Mutations in a 65-residue minibinder against a colicin D immunity protein domain

The target is a colicin D immunity protein domain-containing protein from Actinomycetes.

Target sequence: MNTQKPQDRAWSAPSEVTPGTGVAWQLRFMNDLTNGQMSGPEFARAWLSARRRVLDGNERVRENFERILYDVFYLLDDYVIDPALRGPDDITDEQLVDRVRDCLERLRGLERK

Starting binder sequence: MRYTEDDFVFLRLYVKNGGEPVNPDDVTPQNRVALEKLQAFLAASPEKNPRKAVEEFIDYLKANQ

Computed backbone of the complex, before any changes:
Amino acid sequence: MNTQKPQDRAWSAPSEVTPGTGVAWQLRFMNDLTNGQMSGPEFARAWLSARRRVLDGNERVRENFERILYDVFYLLDDYVIDPALRGPDDITDEQLVDRVRDCLERLRGLERK
Amino acid sequence: MRYTEDDFVFLRLYVKNGGEPVNPDDVTPQNRVALEKLQAFLAASPEKNPRKAVEEFIDYLKANQ
């Protein structure tokens, strides 16, 4: 289980993403979070782990797709996974879900009509 | 040594999560070096707020690459 087959071109939209890739997992986890199938801490761990796969595999998405994924990345930079360690200015799980849902809406906007 | 934004986020999250990585598997050879340097920096720093201290350390890394 070494390398993924090289991409012919950068993916422009979620529907173009090859199953089993790091990006495919990131998209799956975003849906699981907003559908209530995954907690905020589980999402943070899984999504960042999938990002490592994306980087190691040199997976490529077009700039507007990449921008959305980068917004999720920096959202998680601000997310404290243990609620007991959060201060009053740290984002809540509900705010995390809301922000990820917004990113999913932006991703859906990349699909051709 | 060239540090990336992913390395900096790793260090911030380590501090924000009480001196623990988000995932044990997120530790790479490069960010382990950065983490060891961070730990030494935090031990010597007069800054009591570790969230502020890690930002000072990151600024130092950026300035020296």
């Amino acid at each position: 289980m070494n390398t993924q087959k090289p991409q012919d071109r950068a993916w422009s939209a979620p529907s173009e993403v090859t199953p089993g890739t790091g990006v495919a997992w990131q998209l799956r986890f975003m849906n699981d979070l907003t559908n209530g199938q995954m907690s905020g801490p589980e999402f943070a761990r899984a999504w960042l782990s999938a990002r490592r796969r994306v980087l190691d595999g040199n997976e490529r998405v077009r700039e507007n797709f990449e921008r959305i994924l980068y917004d999720v990345f920096y959202l998680l930079d601000d997310y404290v996974i243990d609620p007991a360690l959060r201060g009053p200015d740290d984002i809540t799980d509900e705010q995390l879900v809301d922000r990820v849902r917004d990113c999913l809406e932006r991703l859906r906007g990349l699909e051709r009509k | 040594m060239r540090y990336t934004e992913d390395d900096f986020v790793f260090l911030r999250l380590y501090v924000k999560n009480g001196g623990e990585p988000v995932n044990p598997d997120d530790v790479t050879p490069q960010n382990r070096v950065a983490l060891e340097k961070l730990q030494a920096f935090l031990a010597a720093s007069p800054e009591k707020n570790p969230r502020k201290a890690v930002e000072e350390f990151i600024d130092y890394l950026k300035a020296n690459q």

All structures and effects described here are computational predictions, and binding has not been measured.

The first design carries p.Asn49Asp + p.Glu56Leu, in a binder loop and helix 3 respectively, where neither original residue steadily touches the target. It ranks far higher than the starting binder, and both mutations are carried forward. The new residues also lack steady target contacts, so direct interactions do not explain the gain, and neither mutation can be credited alone.

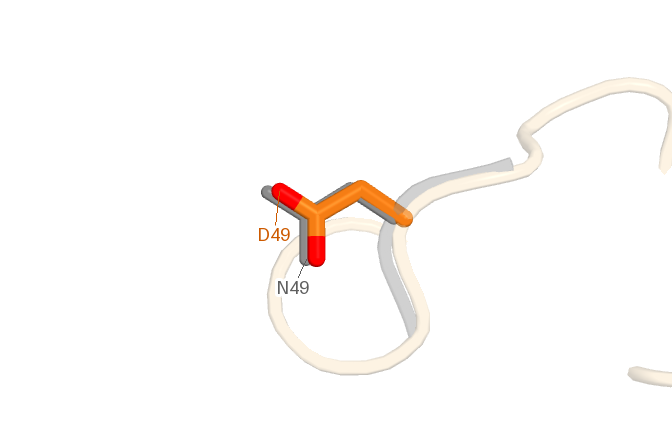
Close-up of p.Asn49Asp, with the old side chain gray and the new one orange; target residues, blue in other close-ups, are too distant to appear. These views use one predicted model apiece and draw its polar contacts as dashes; the text goes by what most predictions agree on, which may be fewer bonds.

In helix 1, p.Val9Ile enlarges a valine that rests against target Phe73 and Asp77. This design is predicted to bind more weakly than the best design so far. Ile9 keeps both partners and adds target Tyr74, while binder Val22 reaches target Leu48. These added contacts do not explain the decline, although the extra bulk may fit less comfortably.

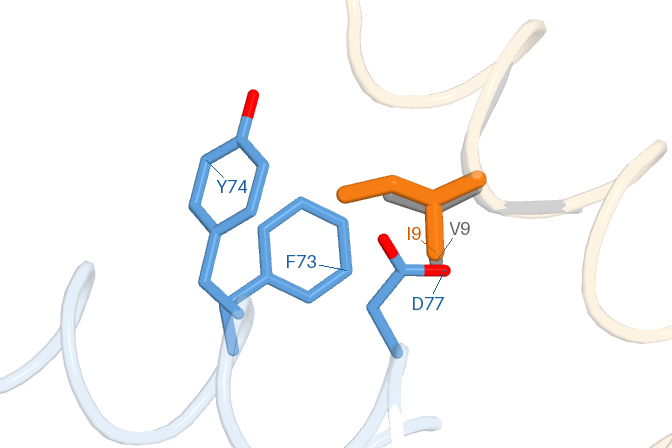
The p.Val9Ile site with target Phe73, Tyr74 and Asp77.

The pair p.Val22Met + p.Arg51Trp alters a loop and helix 3. Binder Val22 touches target Arg45 and Ile81, hydrogen-bonding to the former through its backbone, and binder Arg51 forms a salt bridge with target Asp90. The pair is predicted to destabilize the complex greatly, and the binder cannot be placed reliably. Tryptophan cannot sustain the salt bridge, but the longer methionine may also contribute.

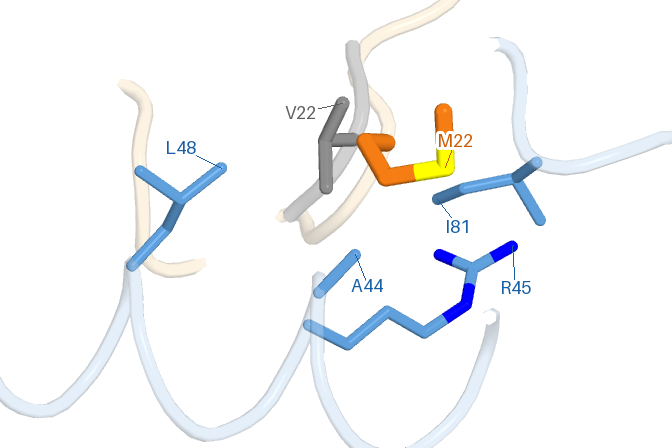
The p.Val22Met mutation, overlaid on the earlier pose, with target Ala44, Arg45, Leu48 and Ile81.

With p.Glu5Arg, the charge is reversed on a helix 1 residue that lies against target Tyr74 and hydrogen-bonds to it. The design ranks far lower, and its binding mode is uncertain. Glutamate can accept a hydrogen bond from the tyrosine hydroxyl, a role that arginine, a donor, probably cannot fill.

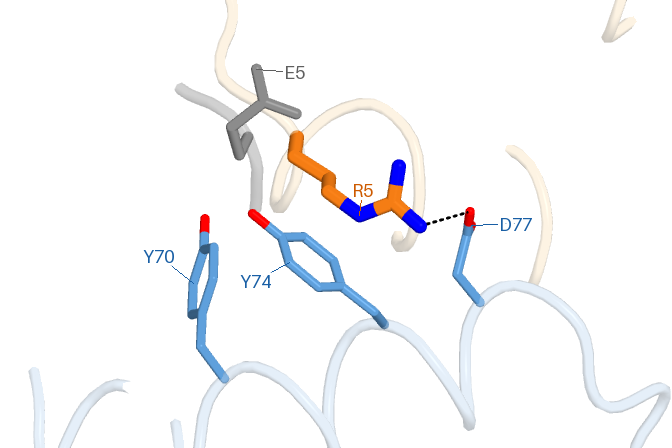
The p.Glu5Arg site with target Tyr70, Tyr74 and Asp77.

At the same position, p.Glu5Gly removes the side chain that meets target Tyr74. This is predicted to be very harmful, and no dependable arrangement of the chains emerges. Together with the arginine result, it suggests that the glutamate itself matters, though glycine may also loosen the helix.

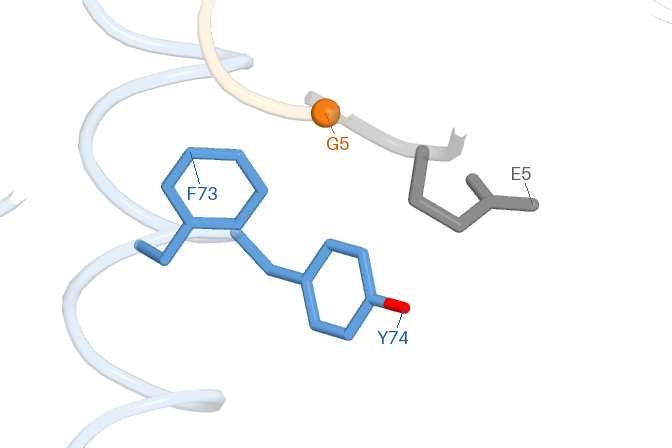
The p.Glu5Gly site with target Phe73 and Tyr74.

The mutation p.Arg51Lys keeps the positive charge of the binder residue paired with target Asp90. The design is predicted to bind much more weakly. Lys51 retains the salt bridge, touches target Val80 and hydrogen-bonds to the backbone of target Leu85, and binder Leu13 and Lys16 also gain contacts. However, binder Glu5 loses its hydrogen bond to target Tyr74, and binder Asp6 separates from target Arg51 and Phe73. The shorter lysine may shift the binder at the expense of the start of helix 1.

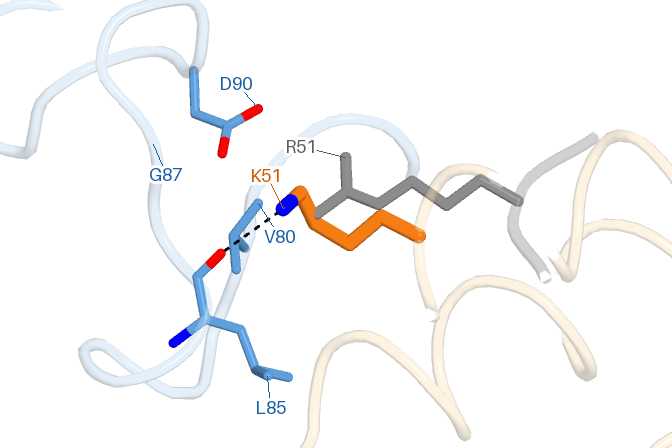
The binder's p.Arg51Lys site with target Val80, Leu85, Gly87 and Asp90.

In p.Asp6Lys + p.Val9Ile, the original aspartate forms a salt bridge with target Arg51 and touches target Phe73, while the valine contacts target Phe73 and Asp77. The combination ranks far lower, leaving the interface unresolved. Because p.Val9Ile alone costs less, Lys6 probably adds to the harm, plausibly by repelling target Arg51.

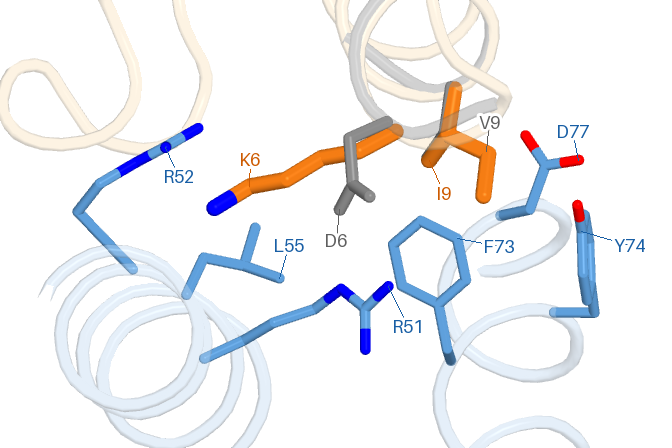
The p.Asp6Lys + p.Val9Ile pair, overlaid on the earlier pose, with target Arg51, Phe73, Tyr74 and Asp77.

Further along helix 1, p.Asn17His replaces an amide that hydrogen-bonds to the backbone of target Ile81. The mutation is predicted to destabilize the complex. His17 preserves that bond and touches target Val80, but binder Lys16 loses its salt bridge with target Asp78, and binder Asp26 parts from target Ser49. Accommodating the ring may disturb these other interactions.

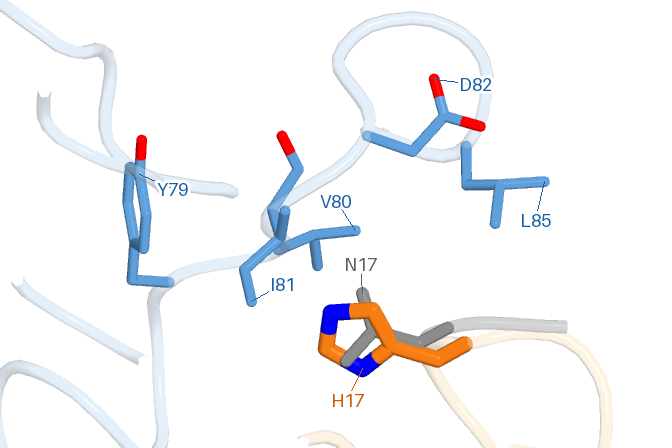
The p.Asn17His site with target Tyr79, Val80, Ile81 and Asp82.

Two loop residues lengthen in p.Asn23Gln + p.Thr28Gln. Binder Asn23 lies against target Arg45 and hydrogen-bonds to its backbone, and binder Thr28 touches target Arg52. Predicted binding is much weaker, with no trustworthy placement of the binder. Short side chains may suit this loop better, although the two effects cannot be separated.

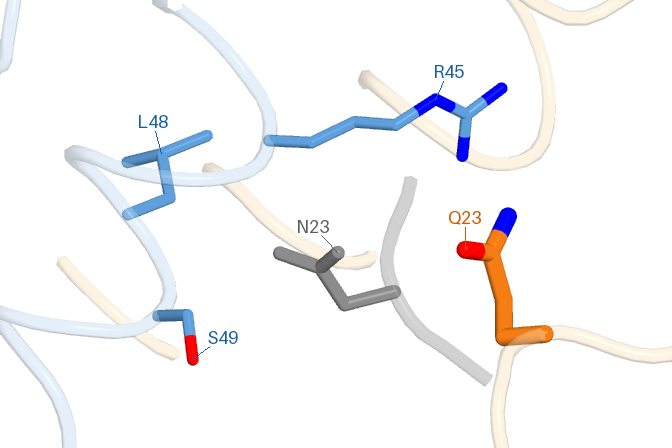
The p.Asn23Gln mutation, overlaid on the earlier pose, with target Arg45, Leu48 and Ser49.

The design p.Lys16His + p.Arg51Lys changes two basic residues. Binder Lys16 forms salt bridges with target Asp77 and Asp78, hydrogen-bonds to the Asp77 backbone and touches target Val80, while binder Arg51 pairs with target Asp90. It ranks lower than the best design so far. His16 contacts target Asp78, Val80 and the nearby backbone but forms no salt bridge. Lys51 makes the same contacts as before, and the same interactions of binder Glu5 and Asp6 disappear. The penalty is smaller than for p.Arg51Lys alone, so histidine may partly compensate in this setting.

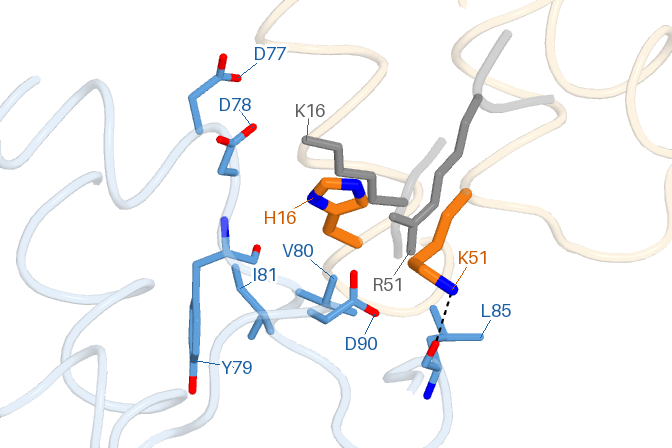
The p.Lys16His + p.Arg51Lys sites with target Asp77, Asp78, Val80, Leu85 and Asp90.

With p.Asn17Ile, a hydrophobic side chain replaces the amide bonded to the backbone of target Ile81. This is predicted to destabilize the complex severely. The binder adopts a different pose, in which Ile17 meets target Phe29. Isoleucine's side chain cannot hydrogen-bond, which may remove an anchor of the original arrangement.

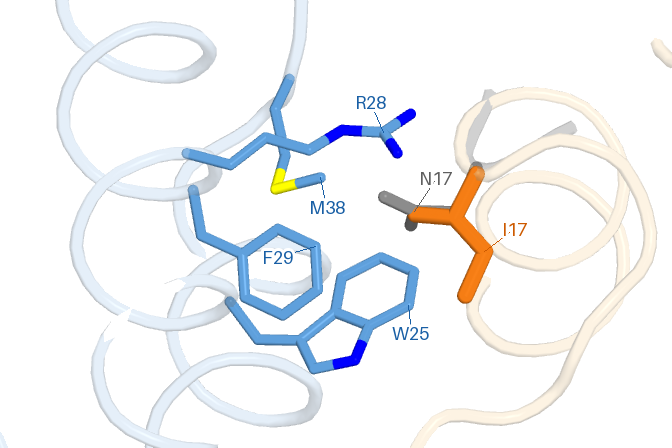
The p.Asn17Ile site, with the earlier binder superimposed on the variant, beside target Trp25, Arg28, Phe29 and Met38.

The pair p.Val9Thr + p.Asn23Gln changes the valine beside target Phe73 and Asp77 and the asparagine bonded to target Arg45. The design ranks far lower, and its contacts cannot be assigned with confidence. A hydroxyl may suit the aromatic neighbor poorly, but p.Asn23Gln, now present in two much lower-ranking designs, could equally be responsible.

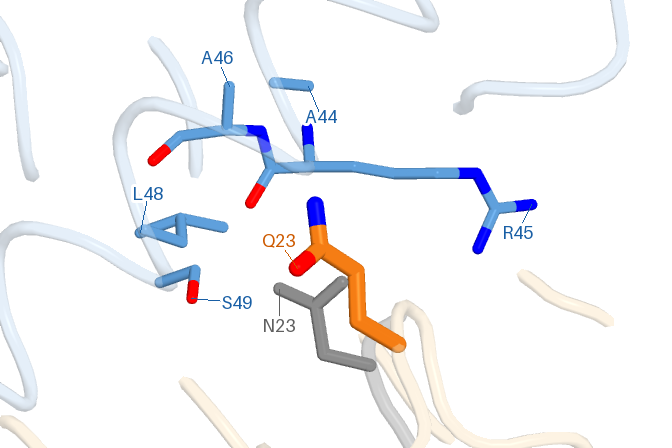
The p.Asn23Gln mutation, overlaid on the earlier pose, with target Ala44, Arg45, Ala46, Leu48 and Ser49.

In helix 1, p.Leu13Asn puts a polar group in place of a leucine that leans on target Asp77. The change is predicted to be very harmful, and the binder's position becomes ill-defined. Leucine probably supplies nonpolar packing that the smaller amide cannot reproduce.

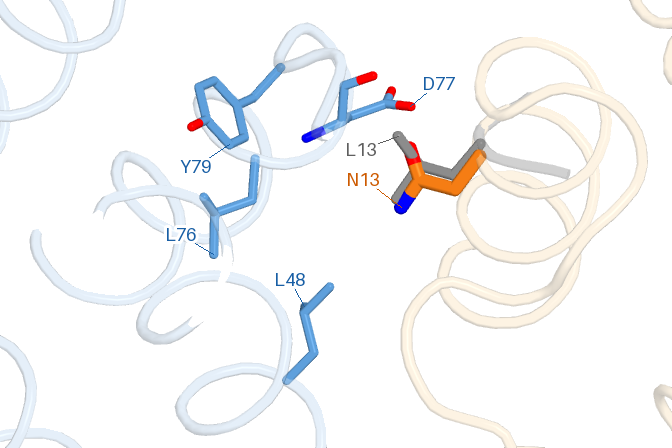
The p.Leu13Asn site with target Leu48, Leu76, Asp77 and Tyr79.

Two charges are removed in p.Glu5Ala + p.Lys16Leu: the glutamate bonded to target Tyr74 and the lysine bridging target Asp77 and Asp78. The design is predicted to bind far more weakly and yields no reliable complex. Neither new side chain can make those polar interactions, so either loss, or both, may be the cause.

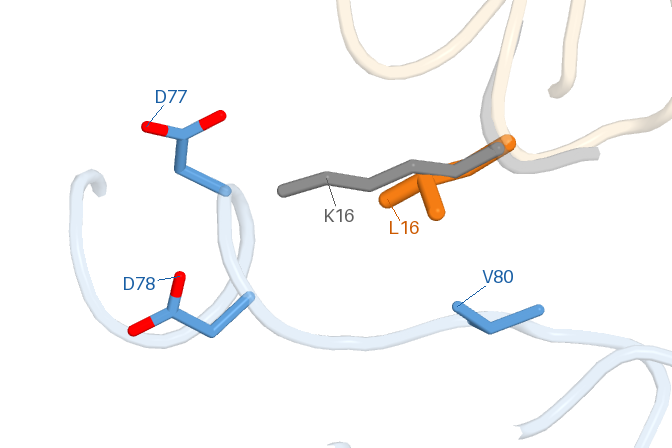
The p.Lys16Leu mutation, overlaid on the earlier pose, with target Asp77, Asp78 and Val80.

Near the end of helix 3, p.Asn64Gln lengthens a residue with no persistent target contact. The mutation is predicted to be helpful and joins the best design so far. Gln64 likewise has no steady partner on the target, and binder Lys16 loses its salt bridge with target Asp77, so the contacts do not account for the improvement.

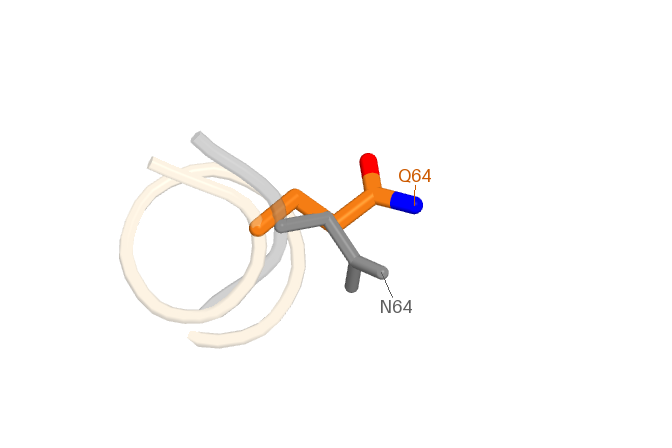
The p.Asn64Gln site, with no target residue near enough to be drawn.

On this background, p.Asn17Asp gives a negative charge to the residue that hydrogen-bonds to the backbone of target Ile81. The design ranks far lower, with an uncertain binding geometry. Aspartate matches asparagine in size but lacks its hydrogen-bond donor, and it may be repelled by nearby target Asp82.

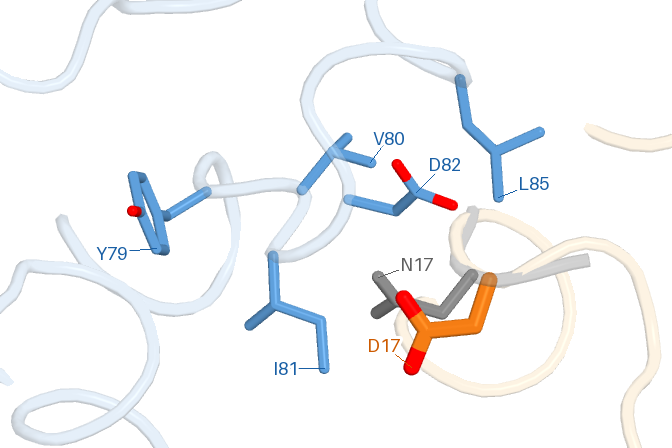
The p.Asn17Asp mutation, overlaid on the earlier pose, with target Tyr79, Val80, Ile81 and Asp82.

The best design overall carries p.Asn49Asp + p.Glu56Leu + p.Asn64Gln. It ranks far higher than the starting binder and has a confidently predicted interface.

Final binder sequence: MRYTEDDFVFLRLYVKNGGEPVNPDDVTPQNRVALEKLQAFLAASPEKDPRKAVELFIDYLKAQQ

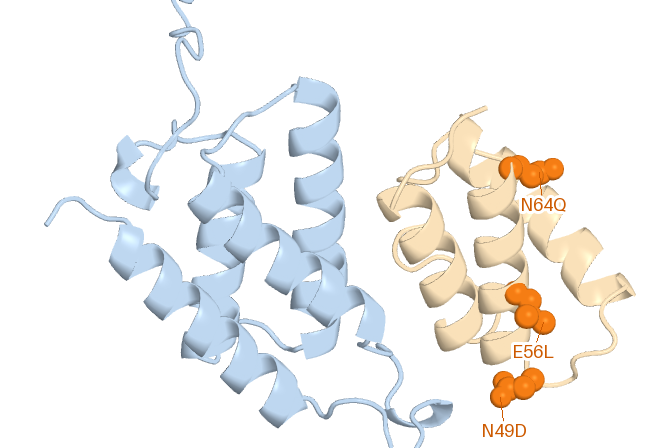
The final complex, with the target pale blue, the binder pale orange and side chains that differ from the start as orange spheres.

The predictions favor a binder whose helix 1 matches the target's aromatic and acidic surface. This means a hydrogen-bond acceptor, Glu5, for target Tyr74, an acidic Asp6 for target Arg51, a compact Val9 against target Phe73, and a nonpolar Leu13. Basic Arg12 and Lys16 meet target Asp77 and Asp78, and the neutral amide of Asn17 suits the backbone of target Ile81. Beyond that helix, binder Arg51 is preferred to lysine opposite target Asp90, and the short loop residues Val22, Asn23, Asp26 and Thr28 cover target Arg45, Ser49 and Arg52, though none of the four is tested alone. The predictions disfavor reversing or removing interface charges, enlarging contact residues and making nonpolar contacts polar. The only gains come from positions without steady target contacts, which favors preserving this interface and varying the residues outside it.